Mutational analysis of a nanobody designed against a bacterial four helix bundle protein

Target sequence: MYSLKWHKNLSEEKWFNRSRGQQVLMIANELNRAKNHIVTGRTDSVNECYERAFELTDLTSSDPKWRGKLKELRRFREVLAMQYTAEKKDIRMNTLLYIHLIRLSAEASRLLFPAKTIPK

Starting nanobody (VHH) sequence: EVQLLESGGGEVQPGGSLRLSCAASGFTISDYAMSWYRQAPGKQREWVSTIDFDGDTYYAESVKGRFTISRDNAKNTLYLQMSSLRAEDTAVYYCAAGLGFDYDRPYVYVEDLKYWGQGTLVTVKP

Folding the sequences together gives this model.
């Protein structure tokens, strides 16, 4: 009976078949969109982005690939909840959430910045 | 440097076929959700099709059954096979790479697409 409010066609199988980096980046996309809505003062849209991020984070926490990082995911969720419930949305906190999330997976950083590989 | 380079556009009669190619460099296309978008003159860019990293394919209703998206990972190239072309298919077609893909709303989040090609023009003549 339980279904996701925002990601109604996303199955656990589909989500768990993504790599850690791909999962992190999809959650991070919501924070990037939230940033734009904070700038334009669209608080309802910011809250939608955070609600979508909660759903993906909770689904990610149930993925066995993350068993060794559940404390980090839980901490991210706690800080996101503080931002979500805040009366004014702090863009600097949104940026810190984004950075923290990307740091959960080295793969996420590599996919985000492929041109920054150094070796030469 | 990351590049997406589309080719294969041109003029075609109604009912005709074209195959678009998108050669990628600077990243591995199988790590990303790869999409085709199109933009007709005076209209907003619209989603056409996506192939995700699992190889599953998705299509806009307006092209379903006529267009086929595919990729060749060895050549790092994305394709769009278009058939039964109509005047309404006239547009500049863009290849795009996404850092994520929302299976429920593939056409809503253009800003999630990190890399875009310069486009290739498809003209369906009367």
């Amino acid at each position: 009976m339980y279904s996701l409010k925002w990601h109604k066609n996303l199955s656990e199988e589909k989500w768990f078949n993504r790599s850690r980096g791909q999962q992190v980046l999809m959650i991070a996309n919501e924070l990037n969109r939230a940033k734009n809505h904070i700038v334009t003062g669209r608080t309802d849209s910011v809250n939608e982005c955070y609600e979508r991020a909660f759903e993906l984070t909770d689904l990610t926490s149930s993925d066995p690939k993350w068993r060794g990082k559940l404390k980090e995911l839980r901490r991210f969720r706690e800080v996101l909840a503080m931002q979500y419930t805040a009366e004014k949305k702090d863009i600097r906190m949104n940026t810190l959430l984004y950075i923290h999330l990307i740091r959960l997976s080295a793969e996420a950083s590599r996919l985000l910045f492929p041109a920054k590989t150094i070796p030469k | 440097e990351v590049q997406l380079l589309e080719s294969g556009g041109g003029e075609v009669q109604p009912g005709g076929s074209l195959r678009l190619s998108c050669a990628a460099s600077g990243f591995t296309i199988s790590d990303y959700a790869m999409s085709w978008y199109r933009q007709a003159p005076g209209k907003q860019r619209e989603w056409v099709s996506t192939i995700d990293f699992d190889g599953d394919t998705y299509y806009a209703e307006s092209v379903k059954g006529r267009f086929t998206i595919s990729r060749d990972n060895a050549k790092n190239t994305l394709y769009l096979q278009m058939s039964s072309l109509r005047a309404e298919d006239t547009a500049v077609y863009y290849c795009a790479a996404g850092l994520g893909f929302d299976y429920d709303r593939p056409y809503v989040y253009v800003e999630d697409l990190k890399y875009w090609g310069q486009g290739t023009l498809v003209t369906v003549k009367p």

The site on the four helix bundle protein includes a loop around His7 to Asn9, basic Lys14 and Arg18, nonpolar Leu25, Met26, Leu111 and Leu112, and charged Glu30, Arg33 and Arg52. The starting binder engages it mainly through CDR3. Numbering is sequential along each chain rather than by an antibody scheme, and all mutations are in the binder. Every structure and effect on binding described here comes from computation, not experiment.

Variant 1, with p.Asp112Glu and p.Lys114Gln in CDR3, ranks better than the start, and both mutations are kept. Binder Asp112 forms a salt bridge with target Arg33, and Lys114 rests against target Leu112, whereas their replacements only graze target Lys35 and Lys116. The binder repositions, bringing its Val2, Phe27 and Tyr32 against target Phe113, which may account for the gain.

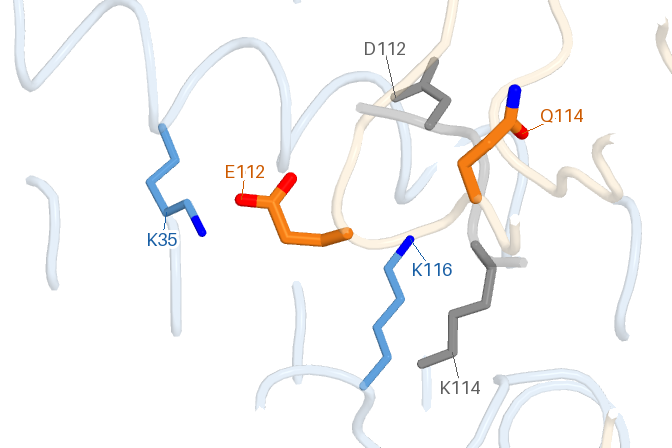
Mutations p.Asp112Glu and p.Lys114Gln near target Lys35 and Lys116 (blue), with the old side chains (gray) overlaid on the pose of the new ones (orange). In every panel, a dashed line is a polar contact in that particular model; some don't hold up in repeat predictions, and the text doesn't count them.

Variant 2 adds p.Asp104Tyr and p.Val110Asn in CDR3, and the predicted effect is negative. Tyrosine reaches target Trp6 and Arg33 but replaces a salt bridge to target Arg52 with a hydrogen bond. Asparagine gives up valine's packing against target Asn32 and Arg33. Either loss could be responsible.

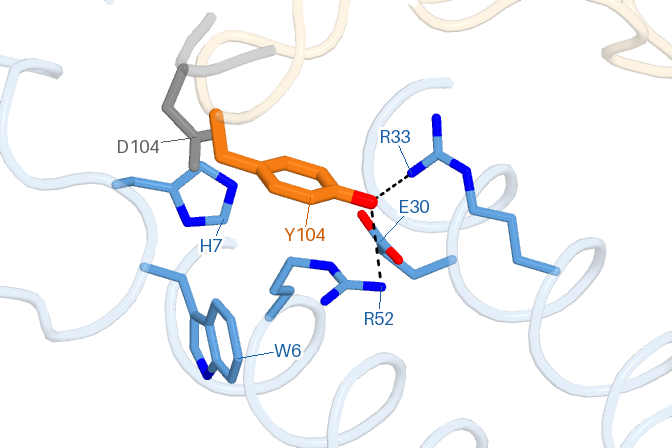
Mutation p.Asp104Tyr with target Trp6, His7, Arg33 and Arg52.

Variant 3, p.Leu99His in CDR3, ranks far worse than the best design so far. Leucine lies against target Leu25 and Leu111, while histidine meets target Leu25 and Leu112 in a shifted pose. A polar ring probably suits these aliphatic neighbors poorly.

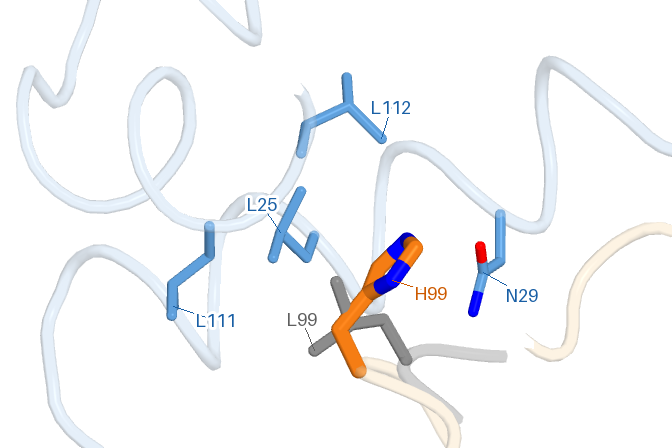
Mutation p.Leu99His among target Leu25, Leu111 and Leu112.

Variant 4 pairs p.Gly100Val with p.Tyr103Met in CDR3 and is predicted to be beneficial, becoming the best design so far. Glycine offers backbone hydrogen bonds to target Asn29 and Arg33, whereas valine fits against target Leu25, Met26 and Asn29. Methionine keeps tyrosine's contacts with target Leu10 and Lys14 and adds Asn9, but loses Trp15, Met26 and a hydrogen bond to Arg18. Burial of nonpolar surface by valine plausibly helps, although the pose also moves and the two contributions are not separated.

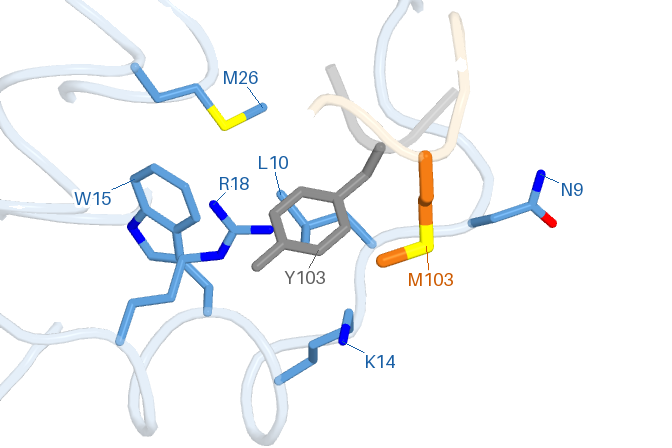
Mutation p.Tyr103Met with target Asn9, Leu10, Lys14, Trp15, Arg18 and Met26.

In variant 5, p.Asp56Trp in CDR2 has a strongly negative predicted effect. The indole leans on target Lys14 but cannot replace aspartate's salt bridge, and binder Asp52 loses its own bridge to that lysine. The lysine appears to need charge pairing more than bulk.

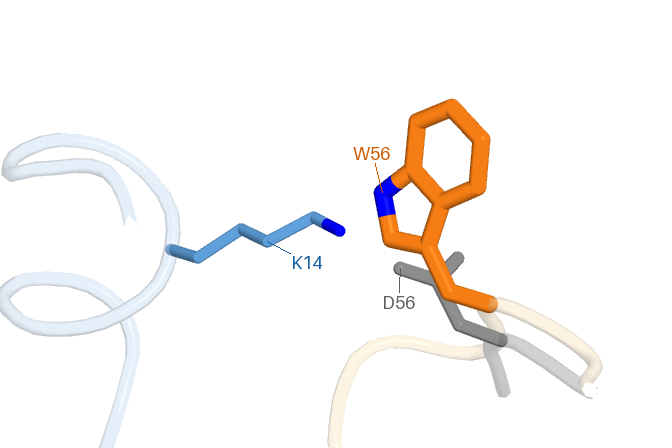
Mutation p.Asp56Trp beside target Lys14.

Variant 6, p.Val100Met, ranks worse. Both side chains touch target Leu25, Met26 and Asn29, so the contacts do not explain the difference. Compact, branched valine may simply fit better than a long, flexible chain.

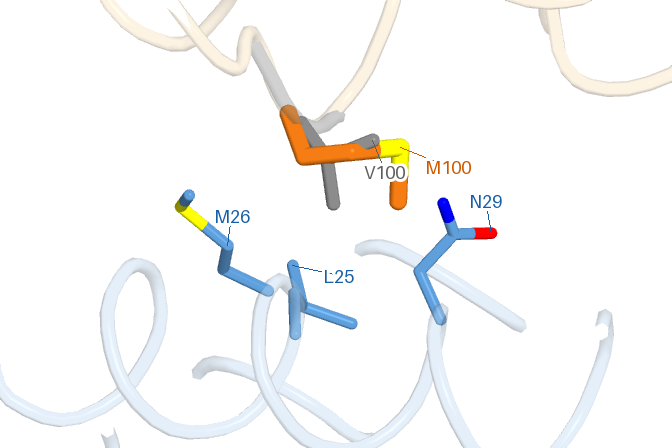
Mutation p.Val100Met with target Leu25, Met26 and Asn29.

Variant 7 introduces p.Met103Trp and p.Val108Trp in CDR3 and is predicted to be deleterious. Binder Trp103 retains methionine's partners and adds target Met26, while Trp108 loses valine's marginal contact with target Arg33. Binder Asp102 leaves target Met26, and Leu99 leaves target Leu112, suggesting that the extra bulk displaces existing packing.

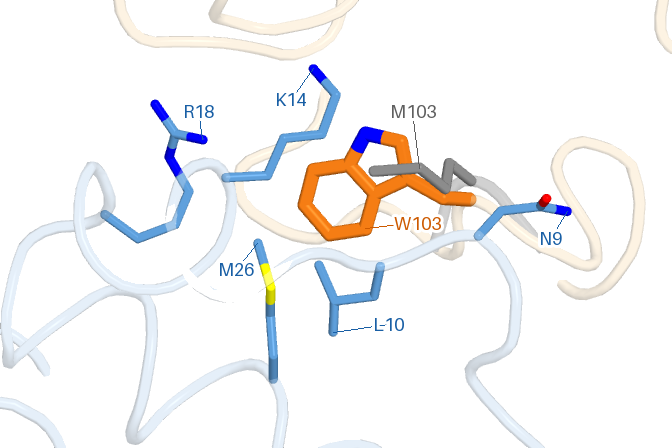
Mutation p.Met103Trp with target Asn9, Leu10, Lys14 and Met26.

With p.Asp104Leu, variant 8 ranks far worse. In the current pose, aspartate sits against target His7 and hydrogen bonds to both the backbone and side chain of target Asn9. Leucine touches only target Trp6, and its inability to make those bonds is the likely cost.

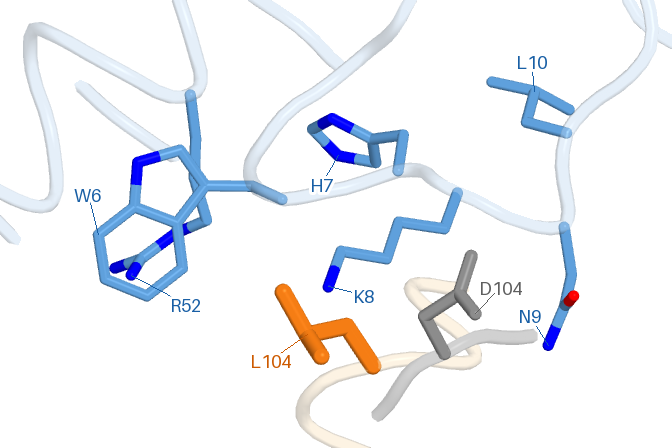
Mutation p.Asp104Leu beside the target loop from Trp6 to Leu10.

Variant 9 reverses a CDR3 charge with p.Arg105Glu, and the predicted effect is negative. Arginine pairs with target Glu30 despite lying near the like charges of target Arg33 and Arg52. Glutamate bridges to both target arginines, but the Glu30 pairing goes, and binder Glu112 loses its bonds to target Asn29 and Arg33. The two binder glutamates may compete for one partner.

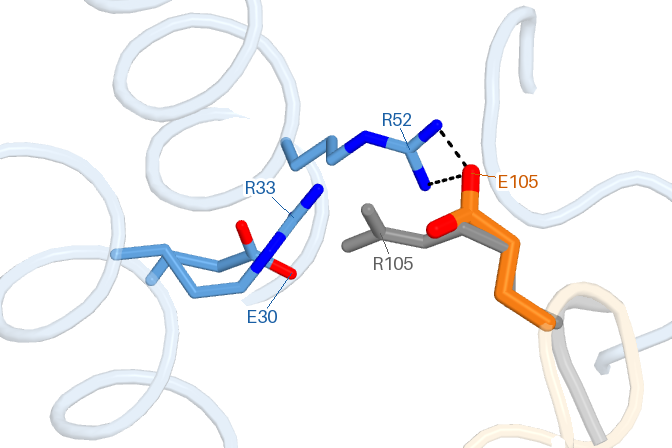
Mutation p.Arg105Glu among target Glu30, Arg33 and Arg52.

Variant 10, combining p.Asp31Gly in CDR1 with p.Tyr58Val in CDR2, ranks worse. Binder Asp31 has no stable contact here, and glycine only brushes target Gln22. Valine removes tyrosine's hydrogen bond to target Lys14, a plausible cause, though neither mutation is tested alone.

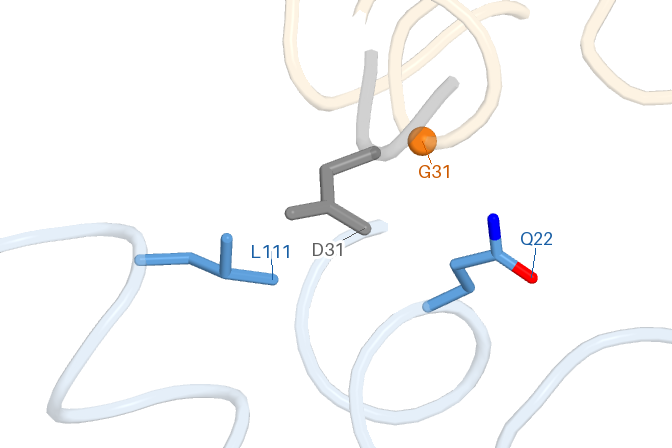
Mutation p.Asp31Gly near target Gln22 and Leu111.

Variant 11, p.Tyr109His in CDR3, has a positive predicted effect and is carried forward. Tyrosine lies against target Arg33, which the smaller histidine scarcely reaches. No new contact appears, so the contacts leave the gain unexplained.

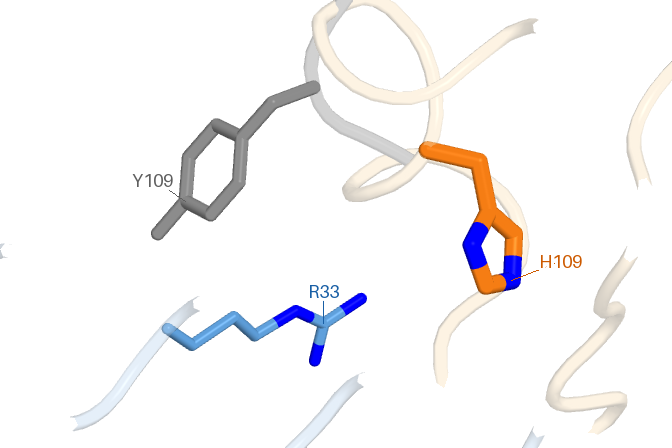
Mutation p.Tyr109His beside target Arg33.

Variant 12 restores two starting residues, through p.Val100Gly and p.His109Tyr, and is predicted to be strongly deleterious. Tyrosine regains target Arg33 and hydrogen bonds to target Glu30, but glycine abandons target Leu25 and Met26, and the binder shifts. Since the difference between histidine and tyrosine alone is more moderate, the missing valine probably adds to the loss.

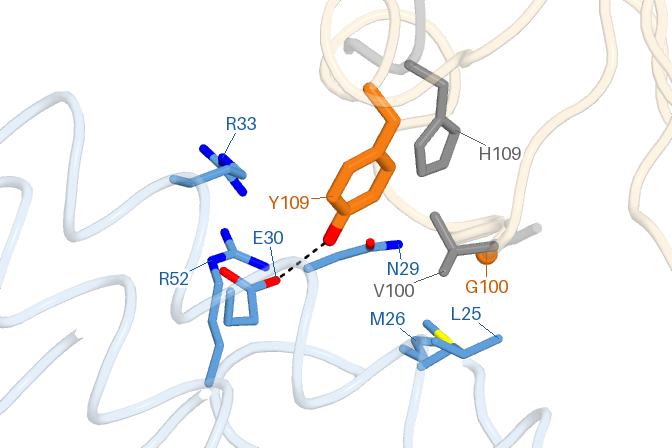
Mutations p.Val100Gly and p.His109Tyr with target Leu25, Met26, Asn29, Glu30 and Arg33.

Variant 13, with the reversions p.Met103Tyr and p.Glu112Asp, ranks far worse. Either acid bonds to target Asn29 and Arg33. Tyrosine reaches target Trp15 and Met26 but leaves Asn9, while hydrogen bonds are lost from binder Asp104 to the target Asn9 backbone and from the binder Phe101 backbone to target Arg18. The ring may disturb its CDR3 neighbors, although the shorter acid could also contribute.

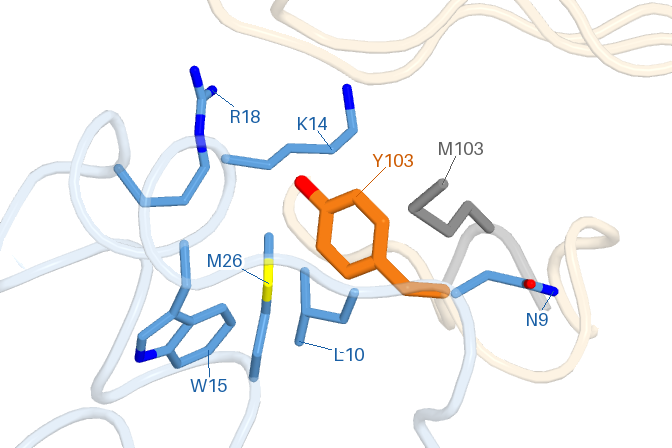
Mutation p.Met103Tyr with target Asn9, Trp15, Arg18 and Met26.

For variant 14, p.Asp104Glu with p.Tyr115Asp in CDR3, the predicted effect is strongly negative. Beforehand, binder Asp104 hydrogen bonds to the backbone of target Lys8 and Asn9, and Tyr115 just reaches target Pro114. The mutant complex cannot be modelled reliably, so its contacts are unknown. Glutamate may be too long for the loop's geometry.

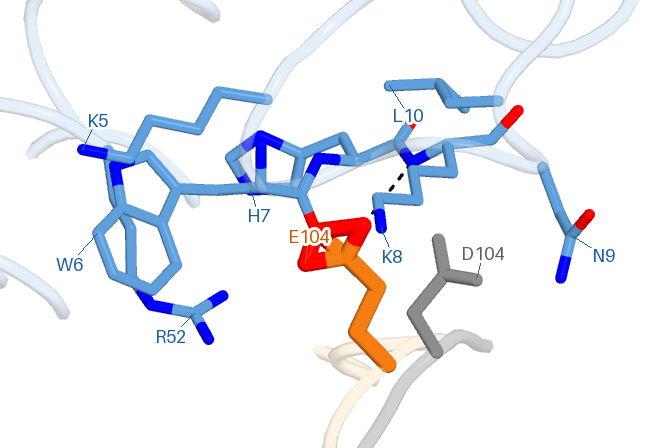
Mutation p.Asp104Glu beside target residues Lys5 to Leu10.

Variant 15 carries p.Leu99Met and p.Asp102Thr in CDR3 and ranks far worse. It replaces a leucine nestled among target Leu25, Leu111 and Leu112 and an aspartate paired with target Arg52. The resulting placement is too uncertain to show whether altered shape or lost charge matters more.

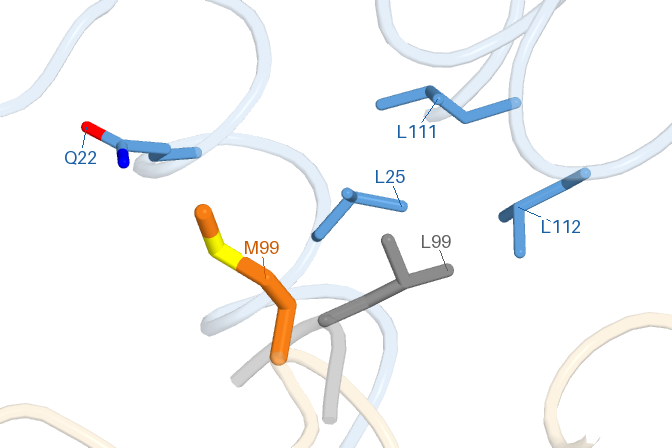
Mutation p.Leu99Met with target Gln22, Leu25, Leu111 and Leu112.

In variant 16, p.Asp52Glu in CDR2 and p.Val100Ser in CDR3 are together predicted to be strongly deleterious. Glutamate preserves the salt bridges to target Lys14 and Arg18. Serine still touches target Met26 and hydrogen bonds to Asn29 but loses target Leu25. Reduced nonpolar packing would agree with the glycine result, though the longer acid may share the blame.

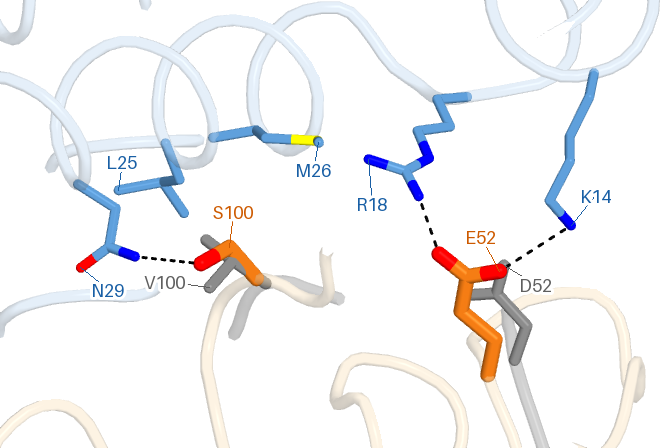
Mutations p.Val100Ser and p.Asp52Glu with target Lys14, Arg18, Leu25, Met26 and Asn29.

Variant 17, p.Ile29Leu in CDR1 with p.Met103Tyr, ranks worse. Neither residue at binder position 29 makes lasting contact with the target. Tyrosine gains target His7 and Trp15, and its backbone hydrogen bonds to target Asn9. However, the binder moves and its Asp52 and Phe101 lose their bonds to target Arg18, which may outweigh those gains.

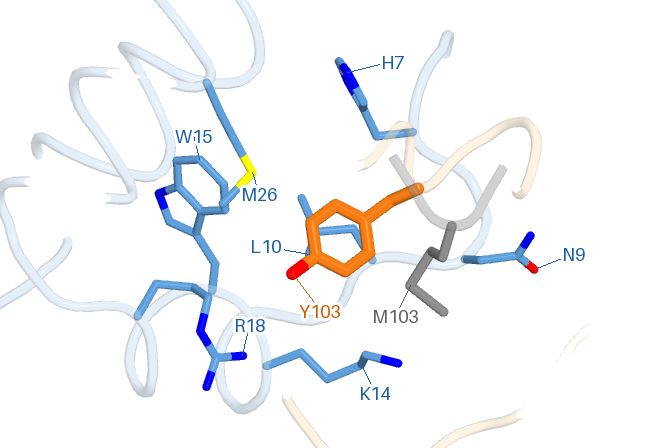
Mutation p.Met103Tyr with target His7, Asn9, Trp15 and Arg18.

The best design overall is variant 11, which ranks far better than the start and has a confidently predicted interface. It carries p.Gly100Val, p.Tyr103Met, p.Tyr109His, p.Asp112Glu and p.Lys114Gln.

Final sequence: EVQLLESGGGEVQPGGSLRLSCAASGFTISDYAMSWYRQAPGKQREWVSTIDFDGDTYYAESVKGRFTISRDNAKNTLYLQMSSLRAEDTAVYYCAAGLVFDMDRPYVHVEELQYWGQGTLVTVKP

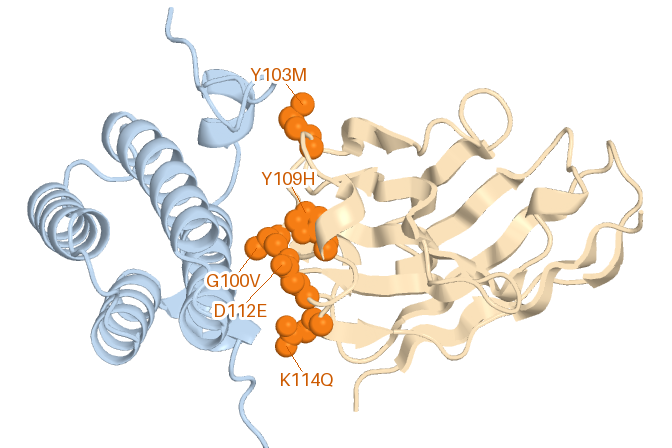
The final complex, with the target in pale blue, the binder in pale orange and side chains that differ from the start as orange spheres.

The predictions favor a binder with aliphatic Leu99 and compact Val100 against the nonpolar surface around target Leu25. Next to these, they favor Met103, although its aromatic alternatives appear only in paired mutations, and a short hydrogen bond acceptor, Asp104, at the target's Lys8 and Asn9. In CDR2, Asp52, Asp54, Asp56 and Tyr58 supply acidic and polar partners for target Lys14. The mixed charges of target Arg52, Glu30 and Arg33 are met by binder Asp102, Arg105 and Glu112, respectively, and histidine is preferred to tyrosine at binder position 109.

In the binder, the predictions disfavor a polar ring at 99, a longer chain at 100 and probably glycine or serine there too, replacement of Asp56 or Asp104, and charge reversal at 105. They tend to reward preserving this network over adding bulk or salt bridges at its expense.